# Mutating a nanobody against a Rhizobiaceae DUF2188 protein

The target was a DUF2188 domain-containing protein from Rhizobiaceae, or possibly one domain of it: MPNFNYKRAAGIYSGKTTFRSASAPRYRRFETAAEAVQFAVEELSGATQRGCVLEMDELRLNHTQIVELYESAAFPLARRER

The starting binder was a nanobody of 120 residues: QVQLVESGGGLVQAGGSLRLSCAASGFIFSEAGMAWYRQAPGKQRELVAAIMKLGLTVYADFVKGRFTISRGNAKNTVYLQMNSLSVEDTAVYYCATRLRLPSGRYEDYWGQGTQVTVSS

The predicted pose of the binder on its target:
């Protein structure tokens, strides 16, 4: 059951080992899931972005779900203009 | 024209239930996420719940399992089932969506709101 909350702490795993090298996935923790969503959409790009996973407690969200959360009317942060 | 119309509000005693509806038109409903907000007098508008097009749901902490957001694709309608209501839930409840314009920019659309009043 997805039970997401923009205000809870969350992290982003990125950097798949299958892409070019055997490096460990990178992990970055954010005080709020809204910030994690924003980071994943606005700061990551390409394959790194498409392969990232948001983690909040036991919840894991893929790129498609992260984009939906970013594009939602409920997204609480000011978005970077594109 | 994008239009969001809330209904189902009213006066209810504490502990009671209400089901809000938001009828949507003027956009492809199945491709959009929907949200419920509320605003009490003198307070800022706050998120209550949101539902993404593929069913992922978001709830504010104050909901504490009492409300359930859902969507009916056949009726272009989003719902908010509100149970175990308390006086603190008294507010105008707004339906909202964010759509991408042809320019590529995003625009938020809001309904007119429906009043929920919880008496003790």
């Amino acid at each position: 059951m997805p039970n997401f909350n923009y205000k809870r702490a969350a992290g982003i795993y990125s950097g798949k080992t299958t892409f070019r090298s055997a490096s460990a996935p990178r992990y970055r923790r954010f005080e709020t899931a809204a910030e994690a969503v924003q980071f994943a959409v606005e700061e990551l790009s390409g394959a790194t972005q498409r392969g990232c996973v948001l983690e909040m407690d036991e919840l894991r969200l893929n790129h498609t779900q992260i984009v939906e959360l970013y594009e939602s009317a409920a997204f609480p942060l000011a978005r970077r203009e594109r | 024209q994008v239009q969001l119309v809330e209904s189902g509000g009213g006066l209810v005693q504490a502990g009671g239930s209400l089901r809000l509806s938001c009828a949507a038109s003027g956009f492809i409903f199945s491709e959009a996420g929907m949200a419920w907000y509320r605003q009490a007098p003198g307070k800022q508008r706050e998120l209550v719940a949101a539902i993404m097009k593929l069913g992922l749901t978001v709830y504010a902490d104050f909901v504490k399992g009492r409300f359930t957001i859902s969507r009916g694709n056949a009726k272009n309608t989003v719902y908010l089932q509100m149970n175990s209501l308390s006086v603190e839930d008294t507010a105008v409840y707004y339906c909202a969506t964010r759509l991408r314009l042809p320019s590529g920019r995003y625009e938020d659309y809001w309904g007119q709101g429906t009043q929920v009043t919880v008496s003790s």

Numbering runs sequentially along each chain and follows no antibody scheme. All structures and binding changes described here were predicted by computation, and none was observed in an experiment.

## The site

The nanobody covered a loop near the target's N terminus, a helix bearing E68, L69 and E71, and the following loop, which includes S72, A73 and A74. In the binder's CDR2, M52 lay against target E68, L69 and S72, K53 against E68, and L56 against L61 and L69. Binder T57 paired backbones with target F4, while binder V58 rested on F4 and Y6.

From CDR3, R98 reached target S72, A73 and R79, and Y106 hydrogen-bonded to target E71. The binder's framework also took part, through Y37, L47 and D61.

Each trial mutated the working design, meaning the best design up to that point.

## Trial 1: L54→D and R105→H

Together, L54→D in CDR2 and R105→H in CDR3 were predicted to strengthen binding. The leucine had only grazed target E68, whereas the aspartate hydrogen-bonded to target Q65, at the price of a negative charge near E68. Binder R105 had formed a salt bridge with target E81, and the histidine found no lasting partner. Binder R98 gained a hydrogen bond to the backbone of target E71.

A polar residue may suit this polar stretch of helix better than leucine, though neither mutation was tested alone. Both entered the working design.

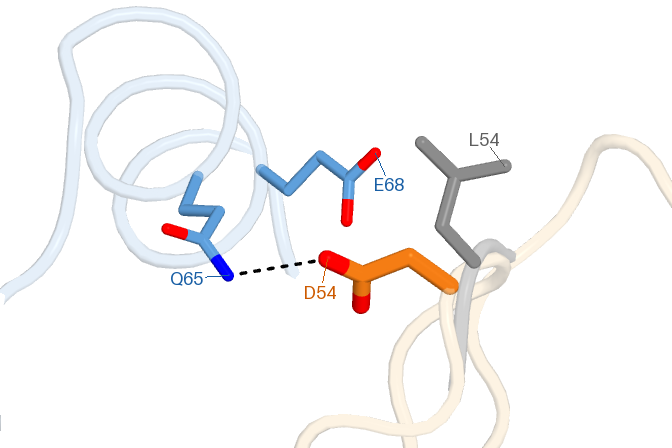
L54→D beside target Q65 and E68, with the old side chain in gray, the new one in orange and the target's residues in blue. The close-ups each come from a single predicted structure, whose polar contacts are dashed; the discussion ignores those that don't recur across predictions.

## Trial 2: M52→W

M52→W in CDR2 was predicted to be severely damaging. Methionine had fitted against target E68, L69 and S72, but with tryptophan the binder could not be placed reliably. A rigid double ring probably needs more room than the slender, flexible chain it replaced. M52 stayed.

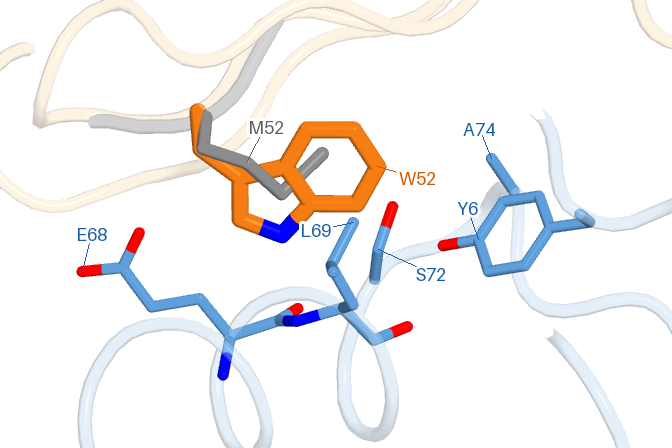
M52→W laid onto the earlier design's pose, among target Y6, E68, L69, S72 and A74.

## Trial 3: V58→L and A96→Y

Combining V58→L in CDR2 with A96→Y in CDR3 was predicted to weaken binding greatly. Valine had rested on the rings of target F4 and Y6, and alanine had just reached target A73. The variant gave no dependable structure of the complex. Both mutations added bulk, so crowding at either position could be responsible. Neither was kept.

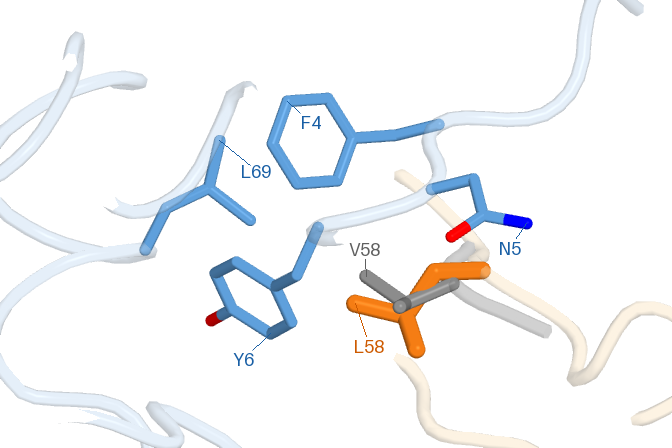
V58→L with target F4, N5, Y6 and L69.

## Trial 4: K53→R and D54→I

The CDR2 pair K53→R and D54→I was predicted to be highly damaging. Arginine lay against target E68 as lysine had, and added a backbone hydrogen bond to it. Isoleucine leaned on target Q65 but could not hydrogen-bond to it as aspartate had.

Farther away, binder L56 gained contact with target F4, but binder L47 left target Y6, and binder Y59 and R98 lost hydrogen bonds to the backbones of target F4 and E71. These scattered losses suggest that the binder sat less well overall. The pair was discarded.

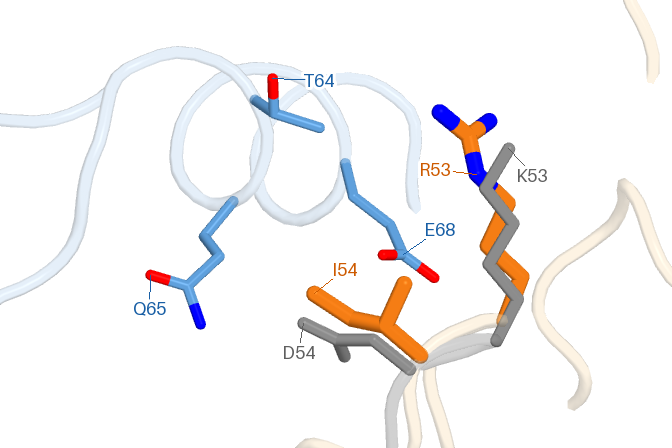
D54→I and K53→R next to target T64, Q65 and E68.

## Trial 5: R98→Q

With R98→Q in CDR3, predicted binding fell sharply. Arginine had stretched along target E71, S72, A73 and R79 and hydrogen-bonded to the E71 backbone. No trustworthy placement emerged with glutamine. Arginine's reach and hydrogen-bond donors apparently outweighed any repulsion from target R79, and it was retained.

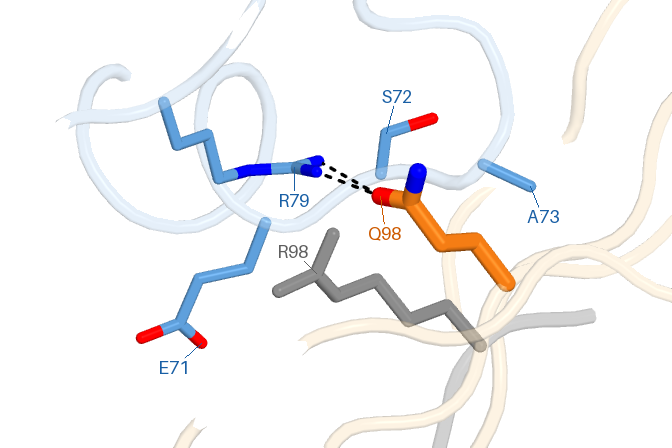
R98→Q with target E71, S72, A73 and R79.

## Trial 6: T57→S and R98→H

T57→S in CDR2 and R98→H in CDR3 were jointly predicted to weaken binding by a wide margin. Threonine had hydrogen-bonded to target N3 besides pairing backbones with F4. The variant's position was too uncertain to assign new contacts. Losing arginine could account for the result, given trial 5, although serine may have contributed. The working design was unchanged.

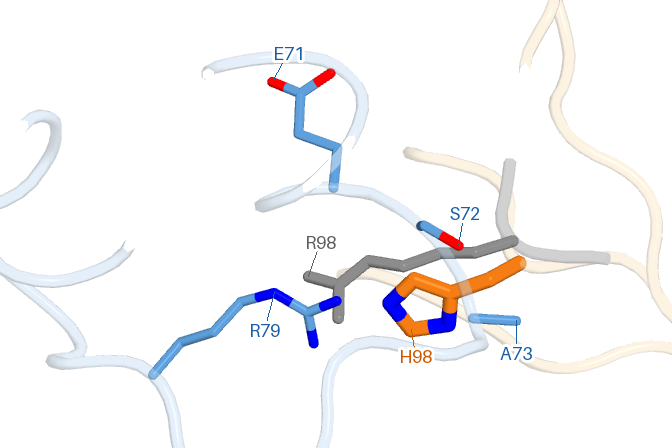
R98→H near target E71, S72, A73 and R79.

## Trial 7: D54→Y, T97→S and Y106→F

D54→Y in CDR2, with T97→S and Y106→F in CDR3, was predicted to be damaging. Tyrosine at 54 gave up the hydrogen bond to target Q65 and merely brushed E68. Serine, like threonine, hardly met target A73. Phenylalanine stayed against target E71 but lacked the hydroxyl that had bonded to it. The lost hydrogen bonds may have mattered in combination, but the trial could not single out a cause. All three mutations were dropped.

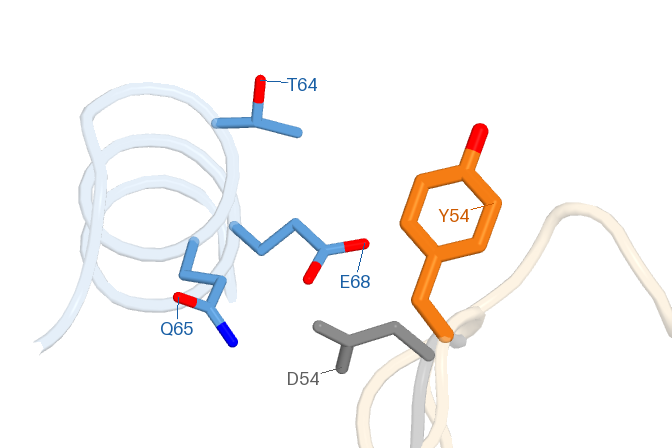
D54→Y with target T64, Q65 and E68.

## Trial 8: D108→T

D108→T in CDR3 was predicted to be advantageous. Both residues made only glancing contact with target A73, and the differences appeared elsewhere: binder R98 gained a salt bridge with target E71, while binder Y106 lost its hydrogen bond to that glutamate. Removing a negative charge may have eased the approach to an acidic helix, but the direct contacts did not explain the gain. T108 joined the working design.

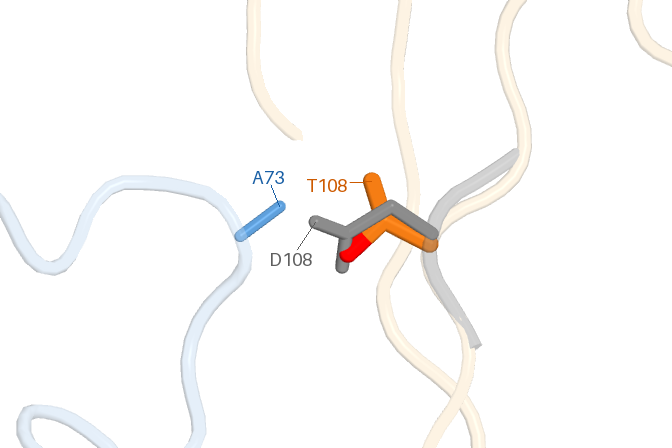
D108→T beside target A73.

## Trial 9: Y106→F

On its own, Y106→F in CDR3 was predicted to be tolerated, with binding about the same. Either ring lay against target E71, and since the tyrosine hydroxyl no longer bonded there, it presumably had little to offer. The salt bridge from binder R98 to target E71 disappeared without evident cost, a warning against crediting it for the previous gain. The working design kept Y106.

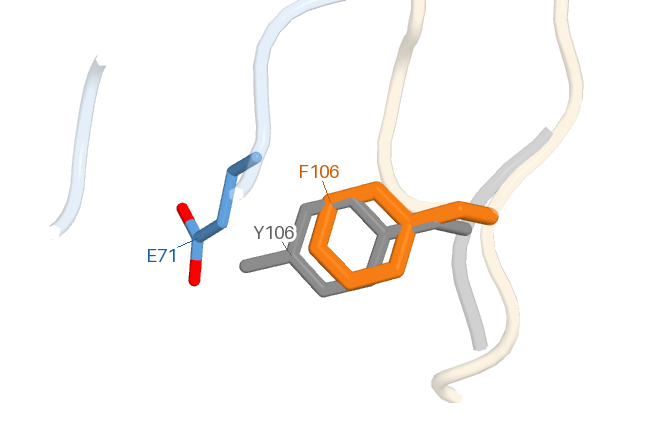
Y106→F against target E71.

## Trial 10: K53→Y, R98→Y and Y106→Q

The combination of K53→Y in CDR2 with R98→Y and Y106→Q in CDR3 was predicted to be very damaging. In the working design, K53 formed a salt bridge with target E68, R98 formed one with target E71, and Y106 rested on E71. The variant had no reliable binding arrangement. Replacing R98 was again a plausible cause, although the other mutations could not be judged separately. None was adopted.

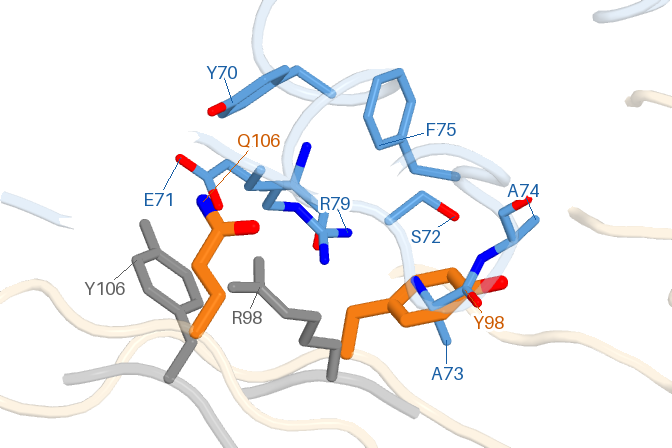
R98→Y and Y106→Q laid onto the earlier design's pose, with target Y70 through F75 and R79.

## Trial 11: M52→Y

M52→Y in CDR2 was predicted to weaken binding drastically. As with tryptophan, the complex could not be modelled with confidence. Two aromatic replacements with the same outcome suggested that the space by target E68, L69 and S72 was ill shaped for a broad ring. Methionine remained.

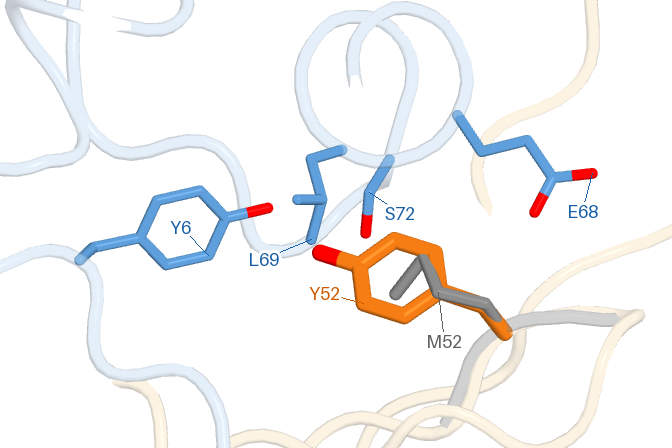
M52→Y superimposed on the earlier design's pose, with target Y6, E68, L69 and S72.

## Trial 12: A35→F and D54→Y

For A35→F in CDR1 with D54→Y in CDR2, the prediction was much weaker binding. Alanine had skimmed target A73 and A74, and phenylalanine pressed against both as well as S72. Tyrosine again forfeited the bond to target Q65.

New contacts formed with target P2 and E68, but binder T57, Y59 and D61 lost hydrogen bonds to target N3, F4 and N5, respectively. The large ring at 35 may have acted as a wedge, adding local contact while disturbing the hold on the N-terminal loop. The pair was set aside.

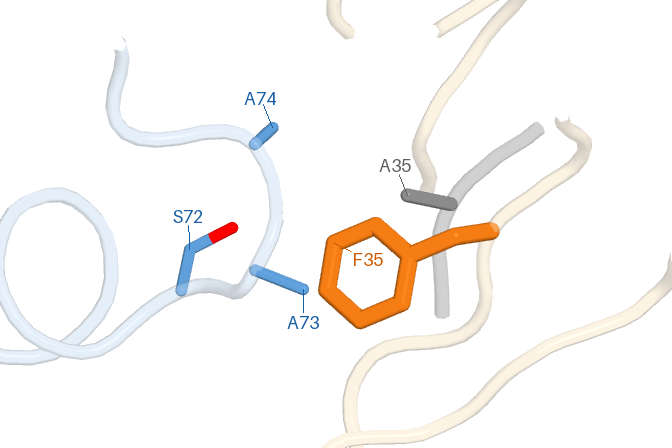
A35→F with target S72, A73 and A74.

## Trial 13: D54→Y

D54→Y alone was predicted to leave binding essentially unchanged. The bond to target Q65 went, but so did the like charge near E68, and these effects may have offset each other. Tyrosine only brushed target T64 and E68. Binder K53 lost its packing against E68, and at target E71 a hydrogen bond from binder Y106 replaced the R98 salt bridge.

This result pointed to A35→F, alone or in combination, as the problem in trial 12. D54 stayed.

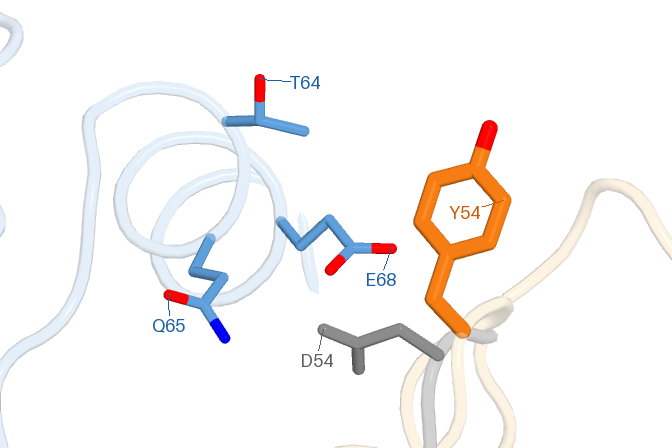
D54→Y alongside target T64, Q65 and E68.

## Trial 14: G33→A and H105→R

G33→A in CDR1 and H105→R in CDR3 were predicted to be neutral as a pair. Glycine had made no stable contact, while alanine came just within reach of target E68 and S72, and binder K53 gained a backbone hydrogen bond to E68. The restored arginine did not recover its original salt bridge, suggesting that position 105 was peripheral. Neither mutation was carried forward from this trial.

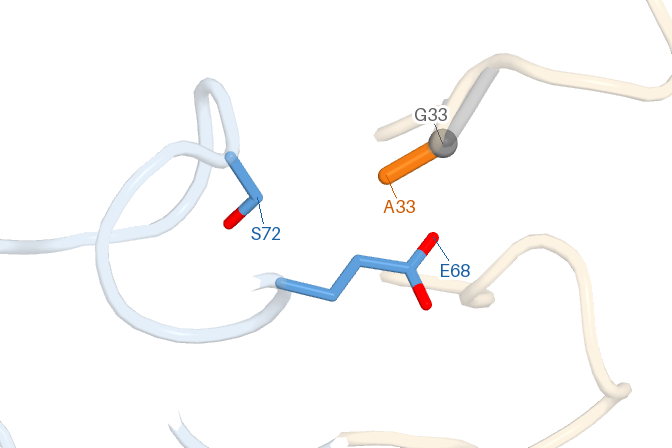
G33→A near target E68 and S72.

## Trial 15: Y59→H

Y59→H in CDR2 was predicted to be tolerated, without a clear benefit. Histidine preserved the packing against target N3 and the backbone pairing with F4, and it added hydrogen bonds to N3. Binder L56 and T57 also picked up target P2. New hydrogen bonds often just replace bonds to water, which may be why the extra contacts brought no gain. Y59 was retained.

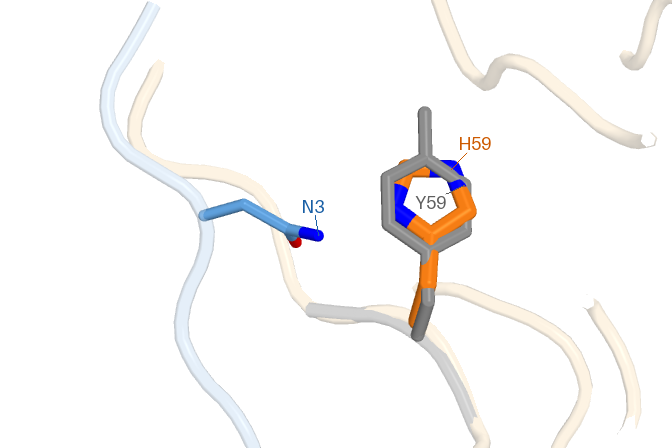
Y59→H beside target N3.

## Trial 16: G33→A, K53→S and Y106→F

G33→A in CDR1, K53→S in CDR2 and Y106→F in CDR3 were together predicted to strengthen binding. Alanine now sat against target E68, where glycine had offered nothing. Serine exchanged lysine's packing and salt bridge for hydrogen bonds to E68 from both backbone and side chain. Phenylalanine stayed on target E71, while binder R98 lost its salt bridge there.

G33→A and Y106→F had each appeared in neutral variants, so serine, perhaps working with alanine, was the likeliest source of the gain. A short side chain may have let the glutamate nestle closer, though no variant isolated this. All three entered the working design.

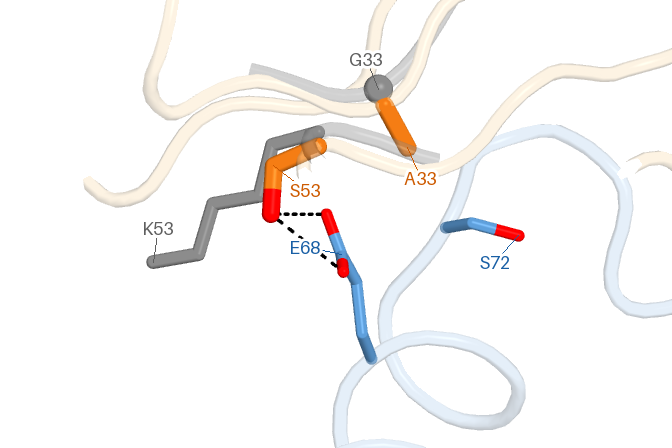
K53→S and G33→A with target E68 and S72.

## Trial 17: A35→G

After A35→G in CDR1, predicted binding was much the same. The faint contact with target A73 vanished, while binder Y37 settled against A73 and gained a hydrogen bond to the backbone of target A74. The position seemed to accept shrinking more readily than enlargement. The working design kept A35.

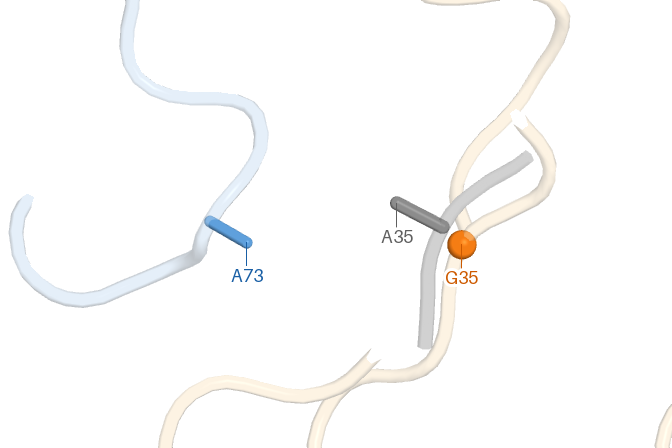
A35→G next to target A73.

## Trial 18: M52→I and S53→F

The CDR2 mutations M52→I and S53→F were predicted to be strongly damaging. Isoleucine still met target E68 and L69 but no longer reached S72. Phenylalanine lay across target Q65 and E68 without serine's hydrogen bonds. Binder A33 and D54 also lost their contacts with those helix residues. The pair probably broke up the close polar fit around the glutamate, and it was rejected.

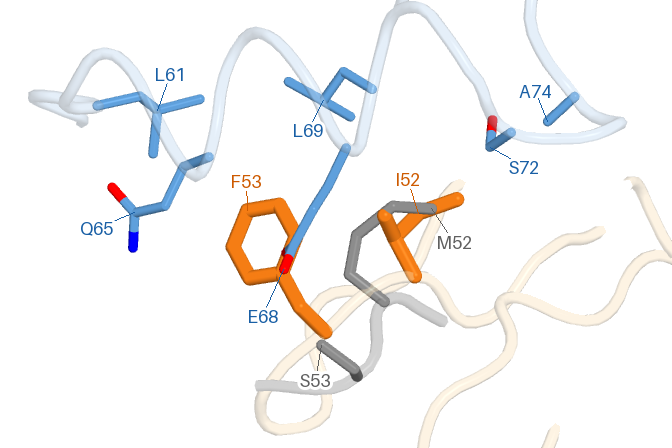
M52→I and S53→F among target L61, Q65, E68, L69, S72 and A74.

## Trial 19: F106→S

F106→S in CDR3 was predicted to make little difference. Serine scarcely reached target E71, where the ring had rested, but binder R98 regained its salt bridge with that residue. One interaction may have compensated for the other, or neither may have counted for much. F106 stayed.

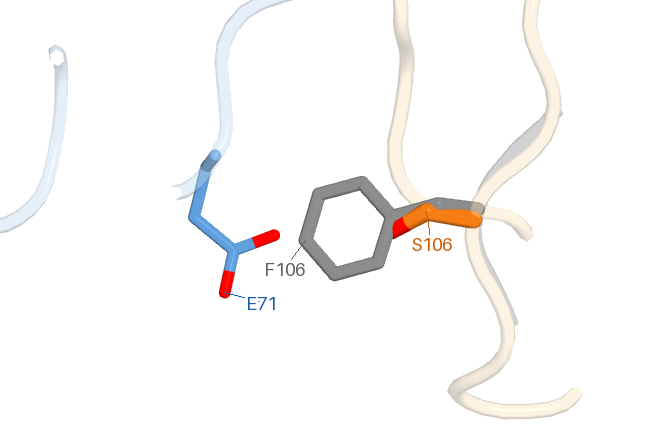
F106→S beside target E71.

## The final design

The best design overall came from trial 16 and was predicted to bind far more strongly than the starting nanobody, with a confidently modelled interface. It carried G33→A, K53→S, L54→D, R105→H, Y106→F and D108→T.

Its sequence was: QVQLVESGGGLVQAGGSLRLSCAASGFIFSEAAMAWYRQAPGKQRELVAAIMSDGLTVYADFVKGRFTISRGNAKNTVYLQMNSLSVEDTAVYYCATRLRLPSGHFETYWGQGTQVTVSS

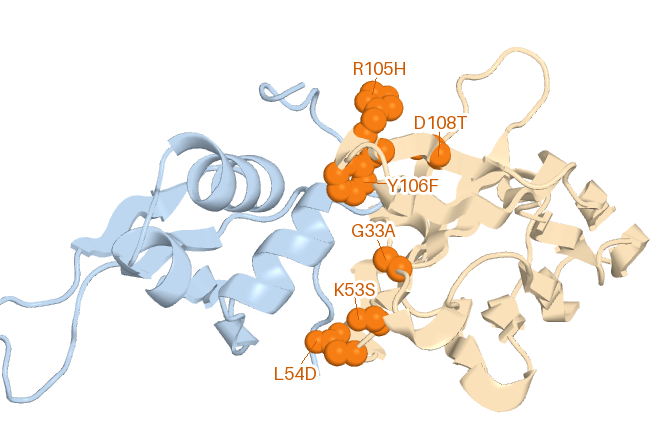
The whole final complex, with the target in pale blue, the binder in pale orange and the side chains that differ from the start as orange spheres.

## What this target wants from a binder

The predictions favored keeping two binder residues above all: a flexible methionine at 52 against target E68, L69 and S72, and an arginine at 98 running along the target from E71 to A73. Every variant that replaced either fared far worse. The best design also kept backbone pairing from binder T57 and Y59 to target F4, hydrophobic packing from binder L47, L56 and V58, and framework hydrogen bonds from Y37 and D61.

Around target Q65 and E68, the favored combination was small and mostly polar, with alanine at 33, serine at 53 and aspartate at 54, although tyrosine was tolerated at 54. Threonine was preferred to aspartate at 108. Positions 59, 105 and 106 were more forgiving of the replacements tried.

The predictions argued against aromatic rings at 52 and shorter side chains at 98. On the weaker evidence of combined mutations, they also discouraged extra bulk at 35, 53, 58 and 96. An added contact was no guarantee of stronger predicted binding, especially when hydrogen bonds to the target's N-terminal loop were lost in exchange.